Biochemist: The target is a PhoU domain-containing protein from Paraburkholderia: MLLRMLHGSVTGSFHRAQALLVSGRPQTAAQLIADKQALRRLERSARERHLERLRDGQPDSMASSSLHLDVLRDLLRIQSHICALAYPLLERDKADEAAAQA

The starting minibinder is: DDDDEEERLLLIVVRAAREIYRKGGPNGEIDPDEVEEIIEKYKNDDEASEEAKEILERILEKFRESKDYRSKPAAFLSILLEIVLEILRLLQ

The predicted pose of the binder on its target:
Amino acid sequence: MLLRMLHGSVTGSFHRAQALLVSGRPQTAAQLIADKQALRRLERSARERHLERLRDGQPDSMASSSLHLDVLRDLLRIQSHICALAYPLLERDKADEAAAQA
Amino acid sequence: DDDDEEERLLLIVVRAAREIYRKGGPNGEIDPDEVEEIIEKYKNDDEASEEAKEILERILEKFRESKDYRSKPAAFLSILLEIVLEILRLLQ
Repeated sequence: MLLRMLHGSVTGSFHRAQALLVSGRPQTAAQLIADKQALRRLERSARERHLERLRDGQPDSMASSSLHLDVLRDLLRIQSHICALAYPLLERDKADEAAAQA
Repeated sequence: DDDDEEERLLLIVVRAAREIYRKGGPNGEIDPDEVEEIIEKYKNDDEASEEAKEILERILEKFRESKDYRSKPAAFLSILLEIVLEILRLLQ
């Protein structure tokens, strides 16, 4: 459950990042930045639940669950870097576009 | 065995993403030719299944279409997003 929720939330955030590159809207950038904290909390919860299942003697029924959590964590780092690069580039493009229309 | 093959597929695509991410650096300034070389390297990896080759070729085709009118950081972000979305599909 939590792993599927994490996967879905990460996927939604990357679709939002893709939309940001197209639209350049400030609200999209703000939402993408807000995603970072929510995704971090969800990843932490999913990992804690996984460890609880292992401690309780319920082995991971998917051999790849730990791998999936690790890959999703790496993607969160990539998402954070995309935010850091995308917003300044889009602000520059908007300024250039406004100057051209003036 | 099938799980092992799925993991190998996932890891090849993840490694391509990691290398492009690392080479882009803090400013995302990777040479577009280097992006193509990295994708070609993983496409031609001895452990790359036919599915891995197909995924990486599709990513390469999309990158070639986009790079003609984008700055280096914009192209970097675009290719990285395409690869990440493929990884997310593989994780389903």

Structural biologist: All structures and binding outcomes here are computed predictions, not assay measurements.

Biochemist: What happens on changing binder isoleucine 87 to glutamate and glutamine 92 to aspartate?

Structural biologist: Predicted affinity falls sharply. Ile87, on helix 4, lies against target Leu75, and the loop residue Gln92 against target His7. The mutant cannot be placed reliably, perhaps because a carboxylate suits that leucine poorly.

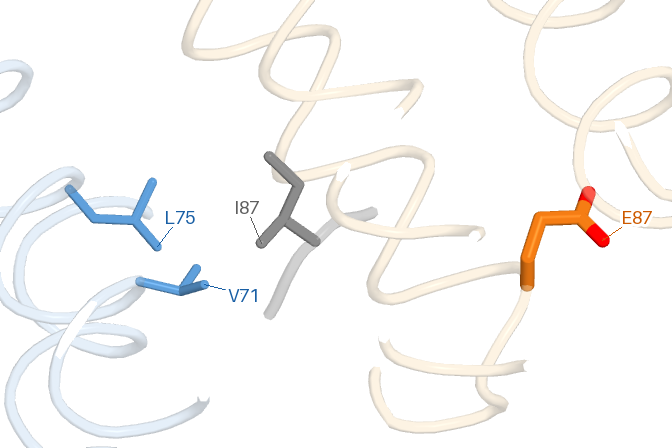
Isoleucine 87 to glutamate, overlaid on the parent pose near target Val71 and Leu75, with the old side chain gray, the new orange and target residues blue. Only one of the repeated predictions is pictured each time, with dashes for its possible hydrogen bonds; the description keeps to bonds found in a majority of the models.

Biochemist: What about asparagine 27 to valine, leucine 77 to lysine, and leucines 80 and 85 to phenylalanine?

Structural biologist: They are predicted to be very damaging, leaving no dependable pose. Binder Leu77 nestles among target Leu21, Ile82, Leu85 and Ala86, where charge is probably unwelcome. Phenylalanine at 80 might also crowd target Ile78.

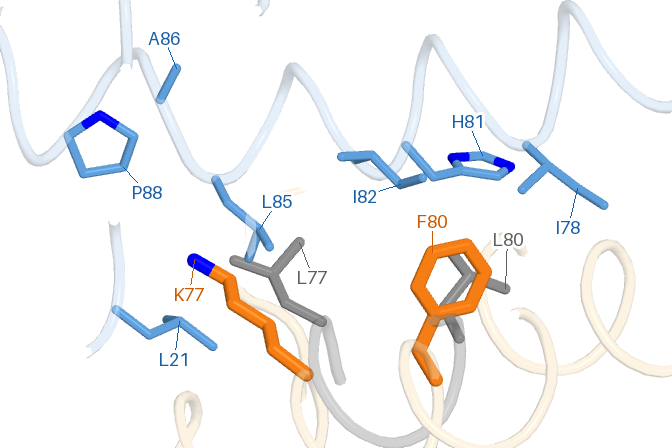
Leucine 77 to lysine and leucine 80 to phenylalanine, with target Leu21, Ile78, Ile82 and Leu85.

Biochemist: And arginine 18 to threonine, leucine 77 to tryptophan, valine 84 to glutamate and leucine 91 to threonine?

Structural biologist: This mutant ranks far worse, and its placement is uncertain. It removes Arg18's salt bridge to target Asp74 and puts charge where Val84 meets target Phe14, Leu75 and Ile78. No single change can be blamed.

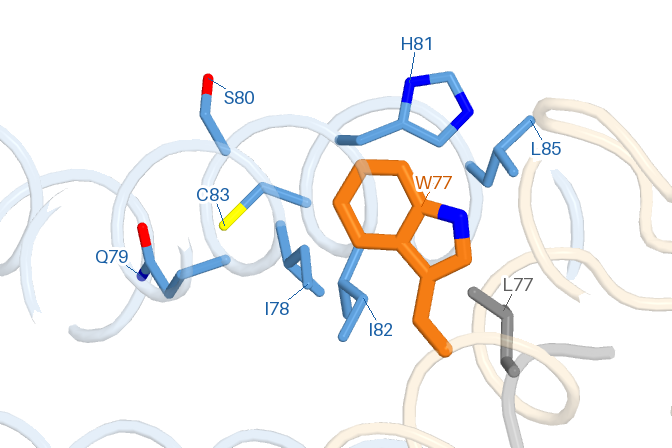
Leucine 77 to tryptophan, overlaid on the parent pose near target Ile78, Ile82 and Leu85.

Biochemist: How about leucine 10 to alanine, tyrosine 21 to arginine, glutamate 82 to aspartate and leucine 85 to alanine?

Structural biologist: That is a much poorer predicted binder, without a trustworthy pose. The alanines plausibly give up packing against target Leu67 and His15, while arginine replaces a ring resting on target Ile78 and His81.

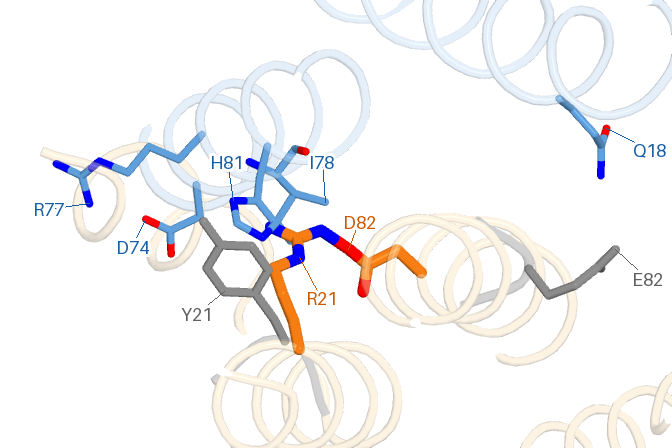
Tyrosine 21 to arginine and glutamate 82 to aspartate, overlaid on the parent pose near target Gln18, Ile78 and His81.

Biochemist: Take leucine 10 to methionine, asparagine 27 to arginine, leucine 88 to methionine and glutamine 92 to valine.

Structural biologist: These are predicted to impair binding severely. Binder Met88 keeps the backbone hydrogen bond to target His7 but trades target Phe14 and Leu75 for packing on His7 and Leu72. Binder Val92 only grazes that histidine. The altered packing may contribute.

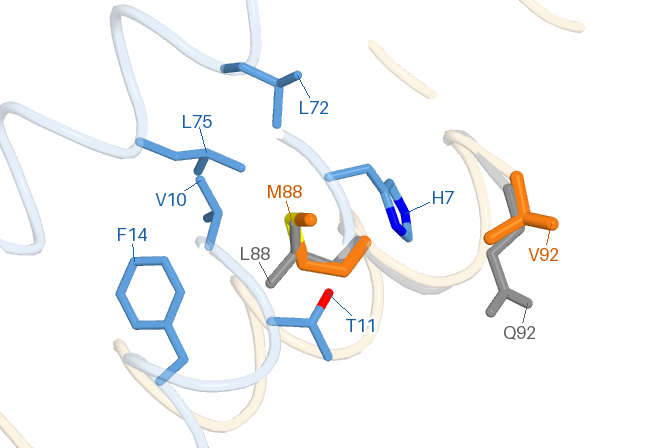
Leucine 88 to methionine and glutamine 92 to valine, with target His7, Phe14, Leu72 and Leu75.

Biochemist: What of proline 73 to valine with isoleucine 87 to tyrosine?

Structural biologist: The pair ranks far worse, and no convincing complex emerges. Binder Pro73 ordinarily touches target Leu89. Tyrosine may be too bulky beside target Leu75, though that is inference.

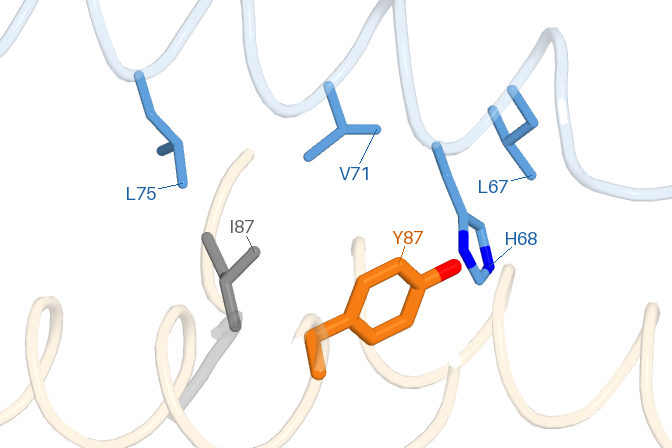
Isoleucine 87 to tyrosine, overlaid on the parent pose near target Val71 and Leu75.

Biochemist: And leucine 77 to isoleucine with leucine 81 to asparagine?

Structural biologist: Predicted affinity rises, and this becomes the parent sequence. Ile77 keeps the same hydrophobic partners. Asn81 exchanges packing against target Phe14, Ala17, Gln18, Leu21 and Ile82 for a hydrogen bond to Phe14's backbone, and binder Leu91 gains target His7. A smaller residue may let helix 4 settle better, but neither change is isolated.

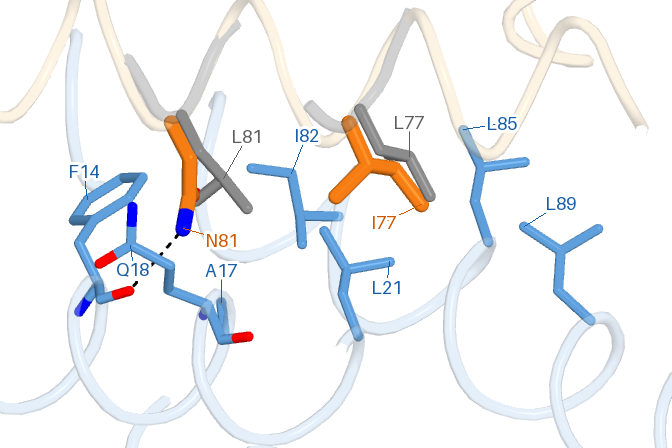
Leucine 77 to isoleucine and leucine 81 to asparagine, with target Phe14, Gln18, Leu21 and Ile82.

Biochemist: From there, what about leucine 10 to tyrosine, proline 26 to serine, phenylalanine 76 to methionine and leucine 88 to isoleucine?

Structural biologist: The combination is predicted to be highly damaging, with the pose unresolved. Phe76's ring lies against target His81 and Leu85, and Leu88 against target Val10, Thr11 and Leu75. Both replacements remain hydrophobic, so shape may matter, as may the other changes.

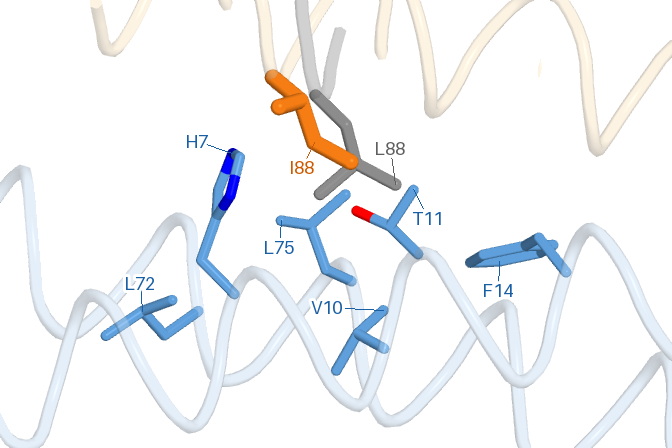
Leucine 88 to isoleucine, with target His7, Val10, Thr11 and Leu75.

Biochemist: Suppose we change alanine 74 and serine 78 to glutamate?

Structural biologist: That ranks worse. Both glutamates lean on target Leu21, and binder Pro26 loses its backbone hydrogen bond to target His81. Added contact probably helps little when it brings charge to a nonpolar surface.

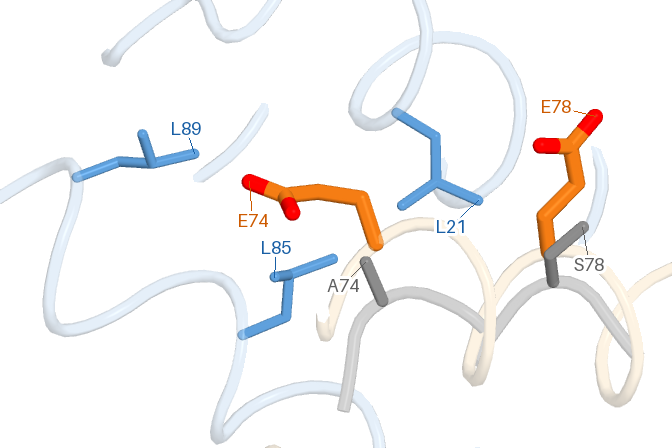
Alanine 74 and serine 78 to glutamate, with target Leu21, Leu85 and Leu89.

Biochemist: What about arginine 18 to lysine, proline 73 to glutamate, asparagine 81 to alanine and leucine 91 to methionine?

Structural biologist: Predicted affinity falls steeply. Alanine cannot reproduce Asn81's side-chain hydrogen bond to target Phe14, but without a reliable pose the cause stays unclear.

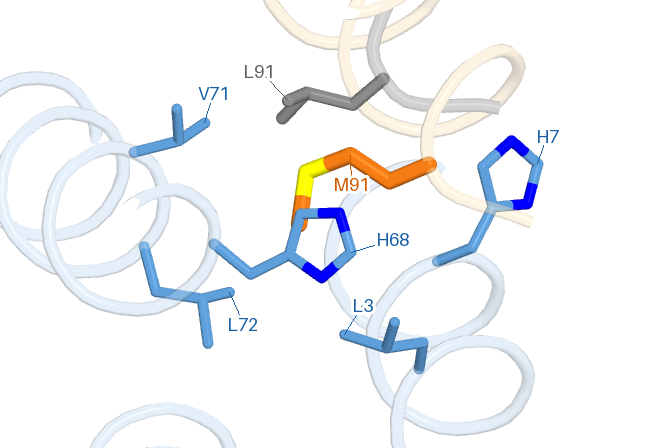
Leucine 91 to methionine, with target Leu3, His7, His68, Val71 and Leu72.

Biochemist: And arginine 18 to lysine, proline 26 to glycine, proline 32 to leucine and leucine 85 to glutamine?

Structural biologist: This is a poorer predicted binder. Lys18 preserves the salt bridge to target Asp74, but Gln85 only brushes target His15, and hydrogen bonds from binder positions 26 and 82 to target His81 and Gln18 disappear. Those losses may explain it.

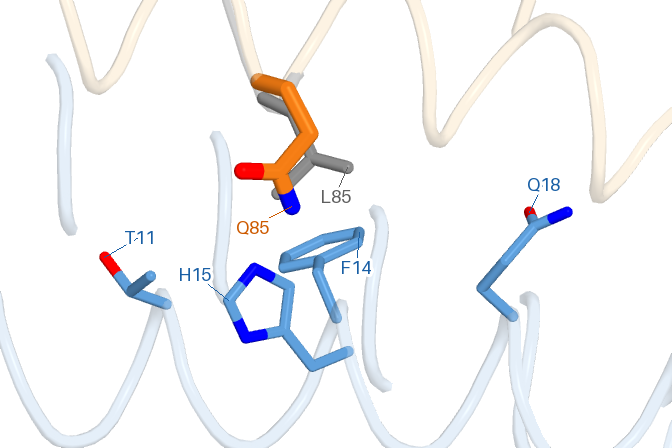
Leucine 85 to glutamine, with target Phe14, His15 and Gln18.

Biochemist: How does glutamate 7 to aspartate with isoleucine 79 to valine fare?

Structural biologist: It is predicted to impair binding. Asp7, on helix 1, still meets target Leu67, and binder position 79 has no consistent target partner either way. The contacts do not explain the decline.

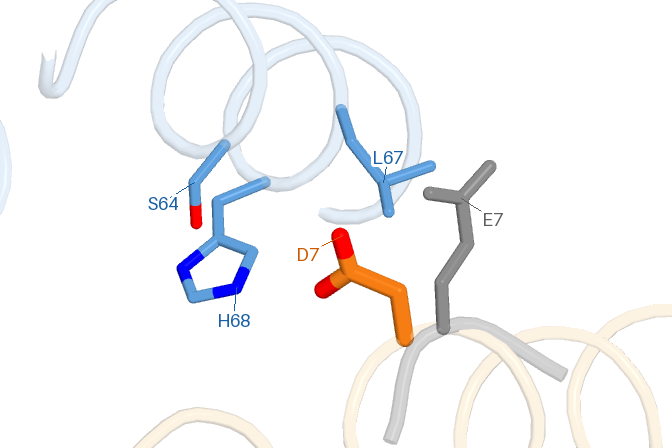
Glutamate 7 to aspartate, with target Ser64, Leu67 and His68.

Biochemist: Consider valine 14 to lysine, serine 78 to asparagine, asparagine 81 to glycine and glutamate 82 to aspartate.

Structural biologist: These are predicted to be tolerated, without gain, so the parent sequence stays. Binder Lys14 takes over Arg18's salt bridge to target Asp74. Gly81 loses the hydrogen bond to target Phe14, while Asn78 adds a backbone hydrogen bond to target Gln18. Gains and losses may cancel.

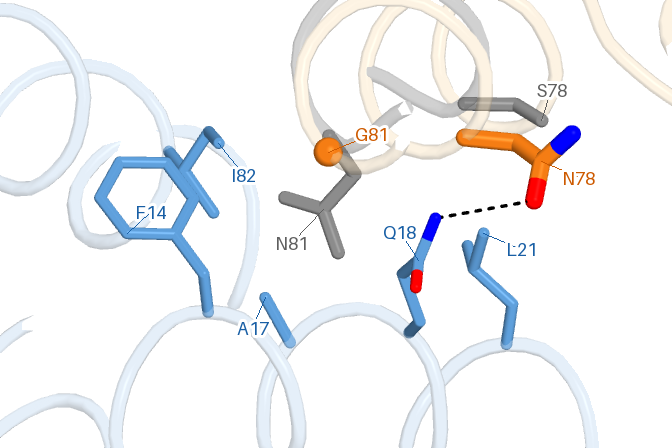
Asparagine 81 to glycine and serine 78 to asparagine, with target Phe14, Gln18 and Leu21.

Biochemist: What about valine 14 to threonine with leucine 91 to methionine?

Structural biologist: Predicted affinity is about level, and the mutant is not kept. Binder Thr14 largely releases target Val71, which binder Leu10 picks up. Met91 retains leucine's partners, target His7, His68, Val71 and Leu72.

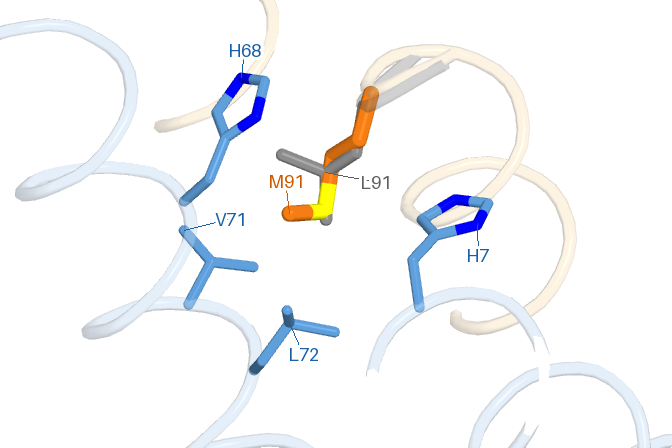
Leucine 91 to methionine, with target His7, His68, Val71 and Leu72.

Biochemist: And aspartate 3 to glutamate, valine 14 to threonine, proline 73 to asparagine and leucine 91 to methionine?

Structural biologist: Together they are predicted to improve binding, giving a new parent sequence. Met91 holds target His68, Val71 and Leu72, while packing on target His7 passes to binder Leu88. Comparison with the previous mutant points to Glu3, Asn73 or both, at least in this combination. Yet Glu3 makes no lasting target contact and Asn73 gives up target Leu89, so their contacts leave the gain unexplained.

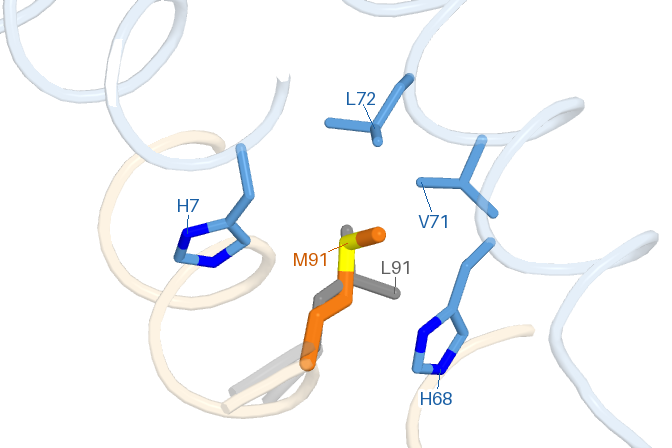
Leucine 91 to methionine, beside target His7, His68, Val71 and Leu72.

Biochemist: What happens with tyrosine 21 to isoleucine and serine 78 to glutamate?

Structural biologist: The mutant ranks far worse. Binder Ile21 keeps target Ile78 but loses target His81, whose hydrogen bond from the binder's Gly25 backbone also vanishes. The ring may support that region, though Glu78, which only skims the target, also appears in an earlier poorer mutant.

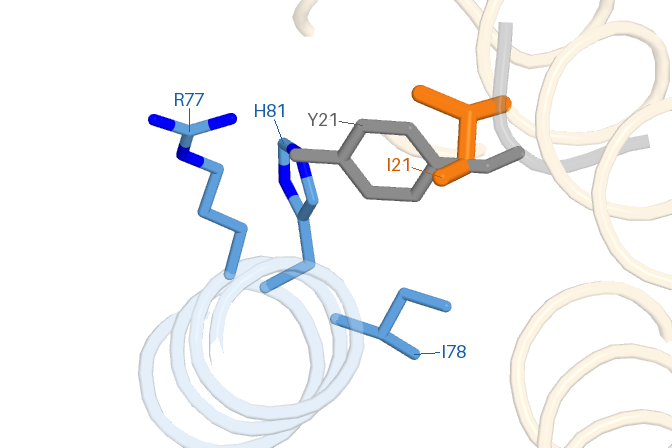
Tyrosine 21 to isoleucine, with target Arg77, Ile78 and His81.

Biochemist: Which design ranks best overall?

Structural biologist: The one combining aspartate 3 to glutamate, valine 14 to threonine, proline 73 to asparagine, leucine 77 to isoleucine, leucine 81 to asparagine and leucine 91 to methionine. It is a better predicted binder than the start, with a confidently modelled interface: DDEDEEERLLLIVTRAAREIYRKGGPNGEIDPDEVEEIIEKYKNDDEASEEAKEILERILEKFRESKDYRSKNAAFISILNEIVLEILRLMQ

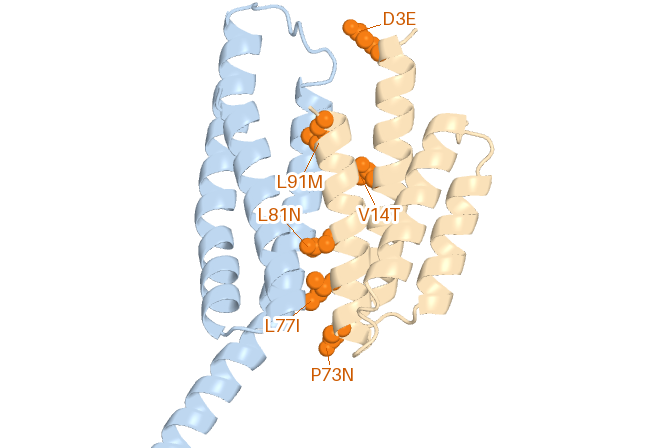
The whole final complex, with the target pale blue, the binder pale orange and side chains differing from the start as orange spheres.

Biochemist: So what does this target want from a binder?

Structural biologist: The predictions favor a hydrophobic face on helix 4: Phe76, Ile77, Leu80, Val84, Leu85, Ile87, Leu88, and methionine or leucine at 91. Within it, Asn81 reaches the backbone of target Phe14, although glycine is tolerated in one combination. Around it, they favor an acid at 82 for target Gln18, a positive side chain such as Arg18 for target Asp74, and aromatic Tyr21 with the Gly25 backbone for target His81.

They disfavor mutants that put charge at binder positions 77, 84 or 87, glutamates beside target Leu21, or larger aromatics in the hydrophobic face. Every mutant combines changes, so these preferences for individual positions remain inferences.